A tryptophan on a short strand marks one edge of an otherwise mostly helical site on the target, a plasmid stabilization system protein from Pseudomonadota. The binder is a nanobody. All structures and binding outcomes described here are computed, and none has been measured.

Target sequence: MRQIVWSQDALSEFNDIVAYIARDKLTAALKVADRIEEAISSLAAMPTGRRGRVAGTYEKVVSGLPYIIAYTLEPTPAGEEILAVLRIIHGARDWKEG

Starting nanobody, numbered sequentially along its chain: QVQLVESGGGLVQAGGSLRLSCAASRYPGSLFMIAWFRRAPGKEREFVAAIRMGDDNTYYADSVKGRFTISRDHAKNTVSLQMNSLRPEDTAVYYCAIALQTDVETGSFEVLYWGQGTRVTVSA

In silico complex, binder last:
Amino acid sequence: MRQIVWSQDALSEFNDIVAYIARDKLTAALKVADRIEEAISSLAAMPTGRRGRVAGTYEKVVSGLPYIIAYTLEPTPAGEEILAVLRIIHGARDWKEG
Amino acid sequence: QVQLVESGGGLVQAGGSLRLSCAASRYPGSLFMIAWFRRAPGKEREFVAAIRMGDDNTYYADSVKGRFTISRDHAKNTVSLQMNSLRPEDTAVYYCAIALQTDVETGSFEVLYWGQGTRVTVSA
């Protein structure tokens, strides 16, 4: 499993999402946080995202939620890869199903 | 419904020790903190100590460094505050809280949820 490294932007965005939801319902905020972390862990094991809008980046939608993980895969000197989480983005202004 | 329940408060003589525990119906994920705050009679809540769930990194107020230890029991999934060398000025209601660290450089925290509190009284 790849090492996960968070950018400051991604951490700030994660915190903002979680704190915003927690103002209404803490249980929901904790669940959303778990889903984002699980999605990132899955990407670290098997990076299944699509090519992102920025060259050299990838994007993965968190299933069932309006959040997109933007990330890169960075090689280390030892030949291993790091998953660098760049952004946690709200996917659409008007989040709808279908 | 998430609830934080503090326990272990009580009356102790100066120089003594107490161990507070924080039980949660659901503990938060790795990027969250569990923190202790206290409120002395007639004063505002003040930060005491915090531990990050993902890496067990700890943070302490200057007033308690060297005397208090925050720790996590991973087997029981509890967070505890060991309070040694207690002084009368440590008398307060102690609150467990779920928080996020908002600025690593300044050590700022945003508290998302407060526990009920447990009373600690330190007599001369």

At the start, the binder's CDR1 sets L31 against target W6, L11 and F14, and F32 against target V18, L30 and A33, while S30 hydrogen-bonds to target E37. In CDR3, L100 rests on target N15 and V18, Q101 makes a backbone hydrogen bond to that same N15, and L112 covers target A19 and A22. Binder Y113 and the framework residue V2 both meet target L26. Each trial is compared with the working design, meaning the best so far.

Trial 1 makes P28→R/L100→T, in CDR1 and CDR3, and predicted affinity falls. The proline only grazes target L30 beforehand, while the leucine lies on target N15 and V18. The variant cannot be placed reliably, so its contacts are unknown. A smaller, more polar threonine may cover the valine poorly, but either swap could be responsible.

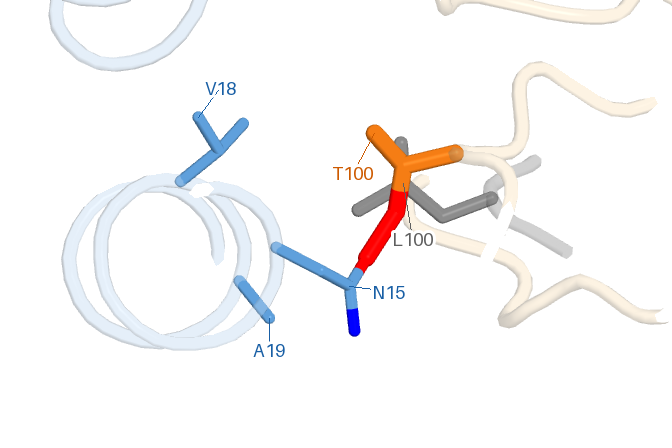
L100→T beside target N15, V18 and A19, with the old side chain gray, the new one orange and target residues blue. The close-ups each come from a single predicted structure, whose polar contacts are dashed; the text counts only contacts that most of the models share.

Trial 2 tries V104→I in CDR3, and predicted affinity stays about level. The valine has no stable partner, whereas the isoleucine lies against target Q8 and L11 and forms a backbone hydrogen bond to Q8. Binder L112 meanwhile leaves target A22, which may offset the gain. The swap is not kept.

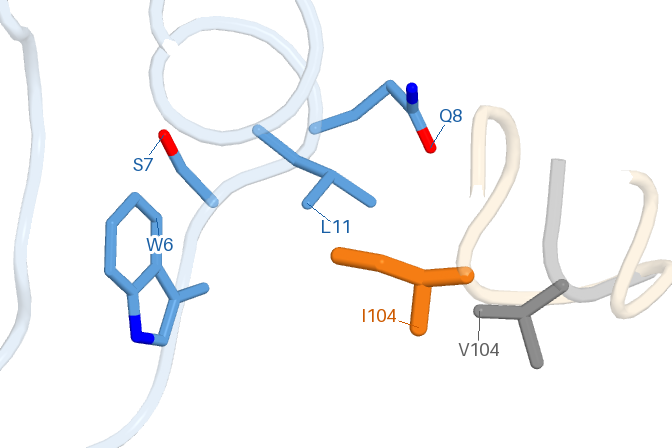
V104→I near target W6, S7, Q8 and L11, with the old binder laid onto the new pose.

With N57→S/E110→R in trial 3, predicted affinity rises. Position 57, in CDR2, has no lasting target contact in either form. In CDR3, the glutamate merely brushes target A19, while the arginine rests on it and forms a salt bridge with target D16. Binder T102 and V104 also gain backbone hydrogen bonds to target Q8, and V104 reaches target L11, although L112 loses target A22. Replacing a negative charge with a positive one beside an aspartate is the likely benefit, though this trial does not separate the swaps. Both enter the working design.

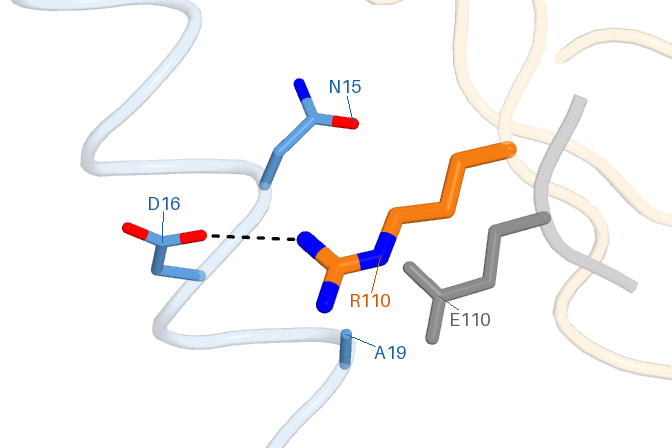
E110→R with target N15, D16 and A19.

Trial 4, T106→S in CDR3, leaves predicted affinity essentially unchanged. Neither side chain engages the target steadily, so the lost methyl group appears to matter little. The working design retains threonine.

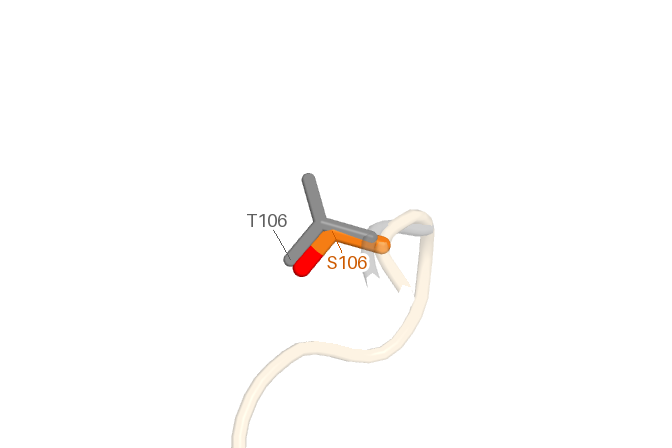
T106→S, with no target residue close enough to draw.

In trial 5, R26→L in CDR1 makes predicted affinity fall. The arginine forms a salt bridge with target D34 in the working design, and the leucine instead leans on target T27 and L30. The new nonpolar contact seems a poor trade for the charge pair, and arginine stays.

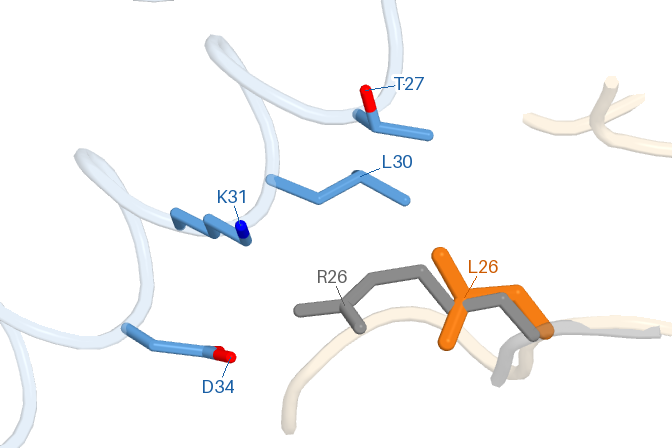
R26→L with target T27, L30, K31 and D34.

Trial 6 introduces R110→Q, and predicted affinity falls sharply. Glutamine is long and polar but uncharged, so it cannot reproduce the arginine's salt bridge to target D16, and no dependable binding arrangement emerges. This supports a role for positive charge here. It does not fully explain the size of the fall, since the starting design has a defined interface with glutamate at this position.

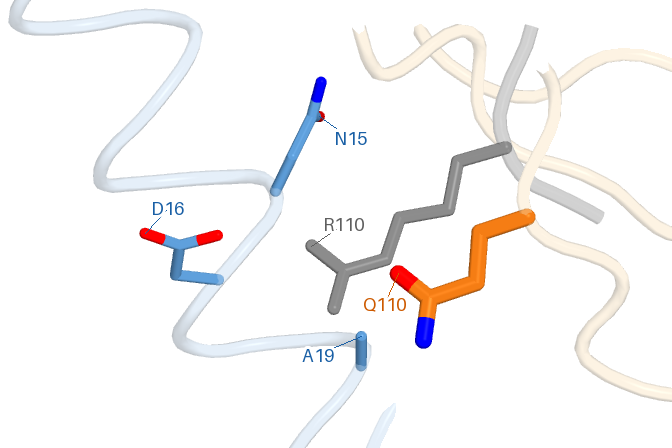
R110→Q with target N15, D16 and A19.

F32→W, in trial 7, brings a large fall in predicted affinity. The CDR1 phenylalanine fits against a nonpolar patch made of target V18, L30 and A33, and with tryptophan the binder's placement becomes uncertain. Both residues are aromatic, which suggests that the bulkier indole does not fit the available space.

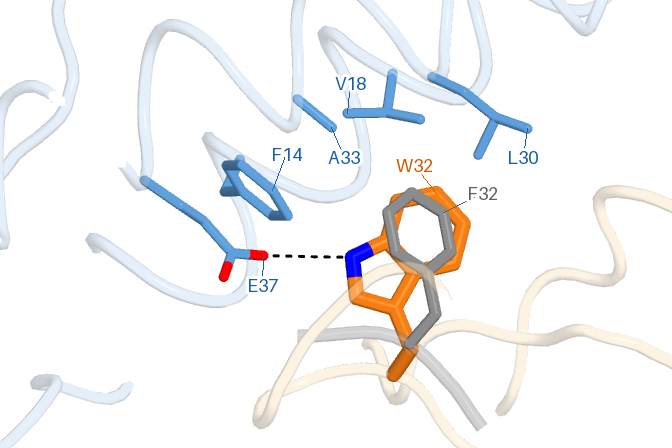
F32→W among target F14, V18, L30, A33 and E37.

Trial 8 combines R26→F/P28→V in CDR1, and predicted affinity falls steeply. The swaps remove the arginine that pairs with target D34 and the proline that skims target L30, and the resulting complex is too uncertain to interpret. Loss of the charge pair would agree with trial 5. Losing proline's backbone restraint may add to the cost.

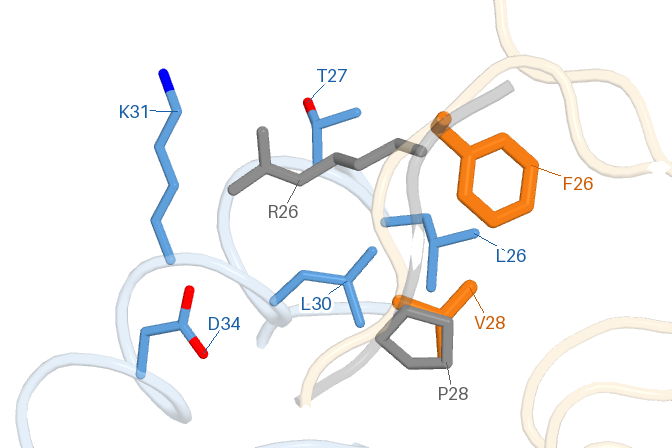
R26→F/P28→V near target L26, T27, L30, K31 and D34.

Trial 9 makes the neighboring CDR3 swaps D103→R/V104→I, and predicted affinity rises. Position 103 only brushes target Q8 and L11, whichever charge it carries. Position 104 keeps its backbone hydrogen bond to target Q8, while its packing shifts from target L11 to S7 and Q8. Because V104→I alone makes little difference in trial 2, the gain may come from the arginine, from the pair, or from the isoleucine in its altered surroundings. Both swaps are carried forward.

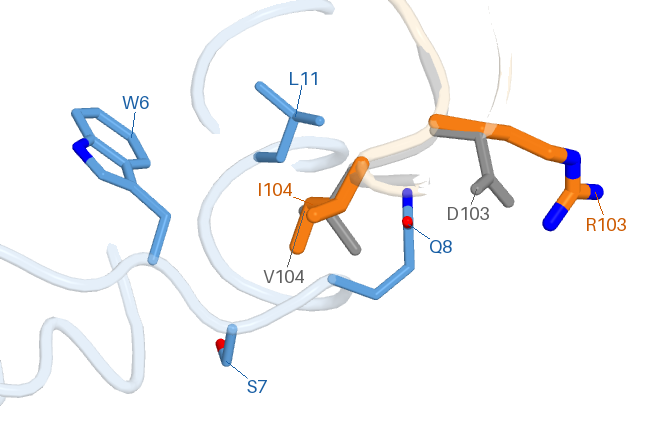
D103→R/V104→I beside target W6, S7, Q8 and L11.

For P28→L/M53→N in trial 10, predicted affinity falls. Binder P28 now sits against target L30, and the leucine does the same, with binder R26 also gaining contact there. Position 53, in CDR2, has no consistent target partner before or after. The contacts do not explain the loss, and neither swap is kept.

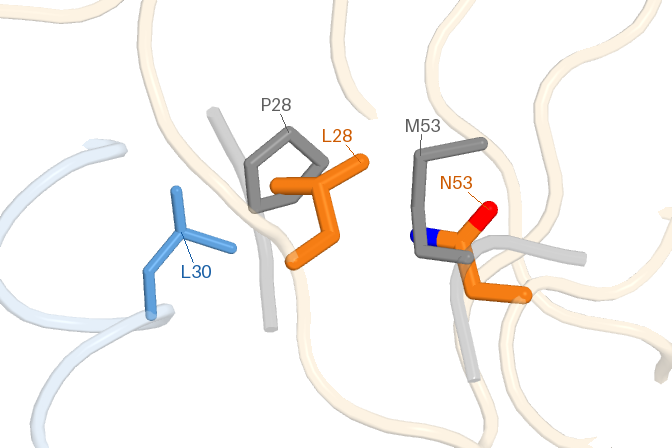
P28→L/M53→N with target L30.

Trial 11 puts L100→N/T102→S into CDR3, and predicted affinity falls a long way. In the working design, the leucine spans target F14, N15 and V18, but asparagine retains only N15. The serine lacks the threonine's backbone hydrogen bond to target Q8 and makes only glancing contacts. Elsewhere, binder P28 loses target L30 and I104 loses its packing on target Q8, while binder R26, S30 and F32 gain contacts with target L30, E37 and F14, respectively. Those gains apparently cannot replace the lost nonpolar cover and hydrogen bond.

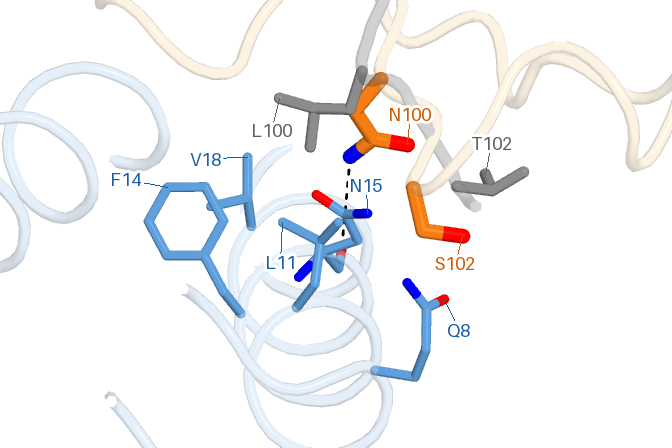
L100→N/T102→S with target Q8, L11, F14, N15 and V18.

Trial 12 pairs P28→V/R103→L, and predicted affinity falls. Valine gives up the proline's contact with target L30, and binder L100 slips off target F14. Position 103 remains at the fringe of target Q8 and L11. Every replacement of P28 so far accompanies a fall, which hints that the proline is useful, but each comes with a second swap.

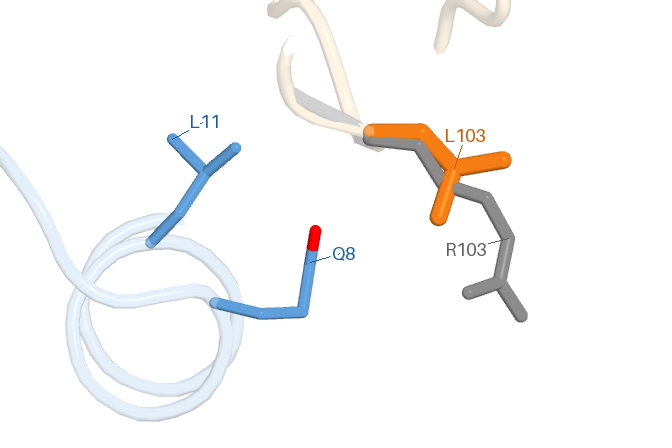
R103→L near target Q8 and L11.

In trial 13, M33→F in CDR1 makes predicted affinity rise. Neither residue holds a contact with the target, yet binder I104 gains target L11 while L100 loses target F14. The effect is presumably indirect, perhaps through the ring supporting the binding loops from within the nanobody. Phenylalanine joins the working design.

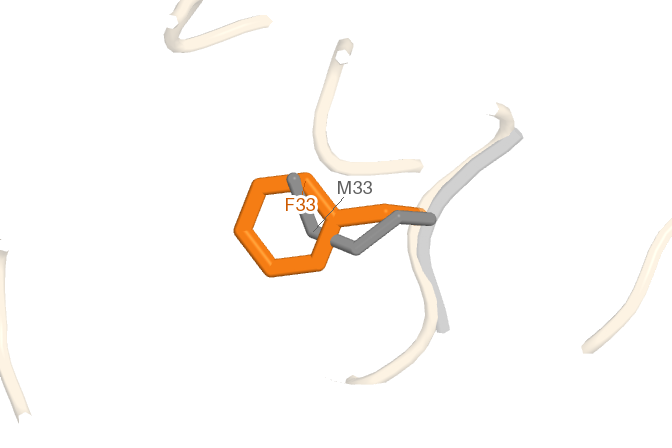
M33→F, with no target residue near enough to be shown.

Trial 14 changes the end of CDR3 with L112→I/Y113→L, and predicted affinity holds roughly steady. Position 112 still meets target A19, and position 113 still meets target L26. These contacts seem to tolerate different side-chain shapes, with no evident need for the tyrosine's ring or hydroxyl. The working design is left as it is.

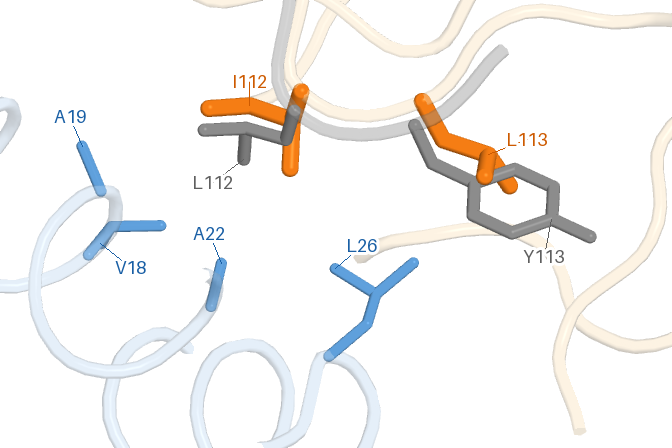
L112→I/Y113→L beside target V18, A19, A22 and L26.

With L31→V/Q101→I in trial 15, predicted affinity falls. The CDR1 leucine reaches target W6, F14 and E37, while the shorter valine reaches only F14. In CDR3, the new isoleucine preserves the backbone hydrogen bond to target N15 and adds contact with target L11. However, binder I104 loses its packing on target S7 and Q8 along with its hydrogen bond. Either reduced reach in CDR1 or a disturbed CDR3 could account for the result.

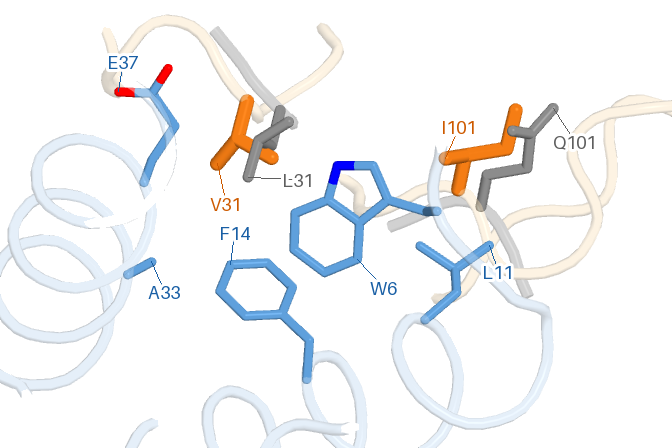
L31→V/Q101→I among target W6, L11, F14, A33 and E37.

Trial 16 makes the single swap L100→I, and predicted affinity falls sharply. Both isomers lie against target N15 and V18, so the contacts offer no explanation. Isoleucine branches closer to the backbone, which may spoil the fit or strain CDR3. Together with the threonine and asparagine variants, this suggests a preference for leucine's particular shape.

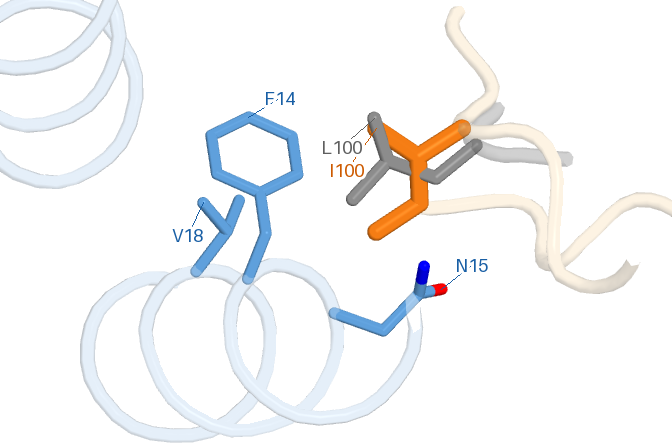
L100→I with target F14, N15 and V18.

Trial 17 tests R103→H/Y113→R, and predicted affinity is about the same. Histidine skims target Q8 and L11 as the arginine does. At 113, arginine maintains the contact with target L26, plausibly through its nonpolar stem, and binder L112 also reaches that leucine. Both swapped positions look permissive, unless their effects cancel. The pair is not adopted.

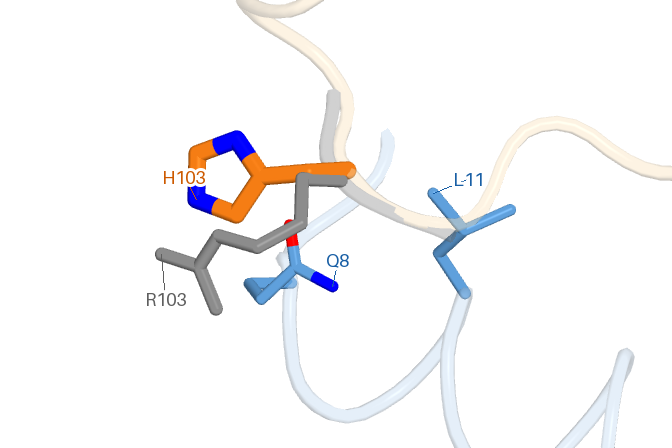
R103→H near target Q8 and L11.

The best design overall is the working design from trial 13, carrying M33→F/N57→S/D103→R/V104→I/E110→R. Its predicted affinity is far above that of the start, and its interface is modelled with confidence.

Final sequence: QVQLVESGGGLVQAGGSLRLSCAASRYPGSLFFIAWFRRAPGKEREFVAAIRMGDDSTYYADSVKGRFTISRDHAKNTVSLQMNSLRPEDTAVYYCAIALQTRIETGSFRVLYWGQGTRVTVSA

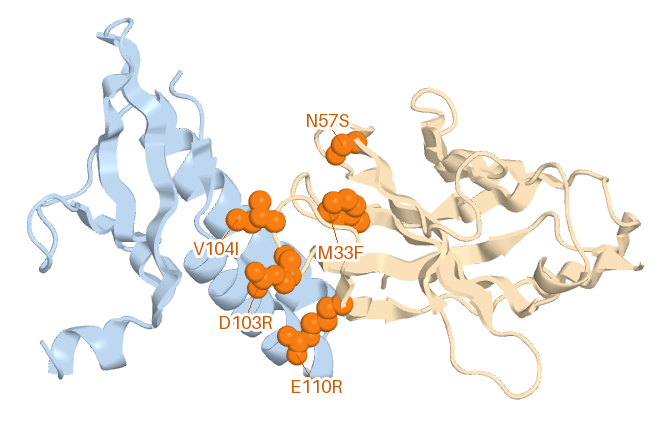
The whole final complex, with the target pale blue, the binder pale orange and side chains that differ from the start as orange spheres.

The predictions favor a binder with closely fitted nonpolar side chains at the center of the site. That means phenylalanine at 32 against target V18, L30 and A33, leucine at 100 over target N15 and V18, and probably leucine at 31 to reach target W6 and F14. They also favor arginine at 110, opposite target D16. CDR3 makes backbone hydrogen bonds from 101 to target N15 and from 102 and 104 to target Q8, with isoleucine at 104 covering target W6, S7, Q8 and L11.

Around this core, phenylalanine at binder position 33 is predicted to help without a direct contact. Proline at 28 is worth keeping on less direct evidence. Arginine at 26 fares better than leucine, although its salt bridge to target D34 is not among the final contacts. Binder positions 106, 112 and 113 appear to leave room for variation, as may 103. The predictions argue against enlarging 32 to tryptophan, removing the positive charge at 26 or 110, or replacing the leucine at 100, even with its own isomer.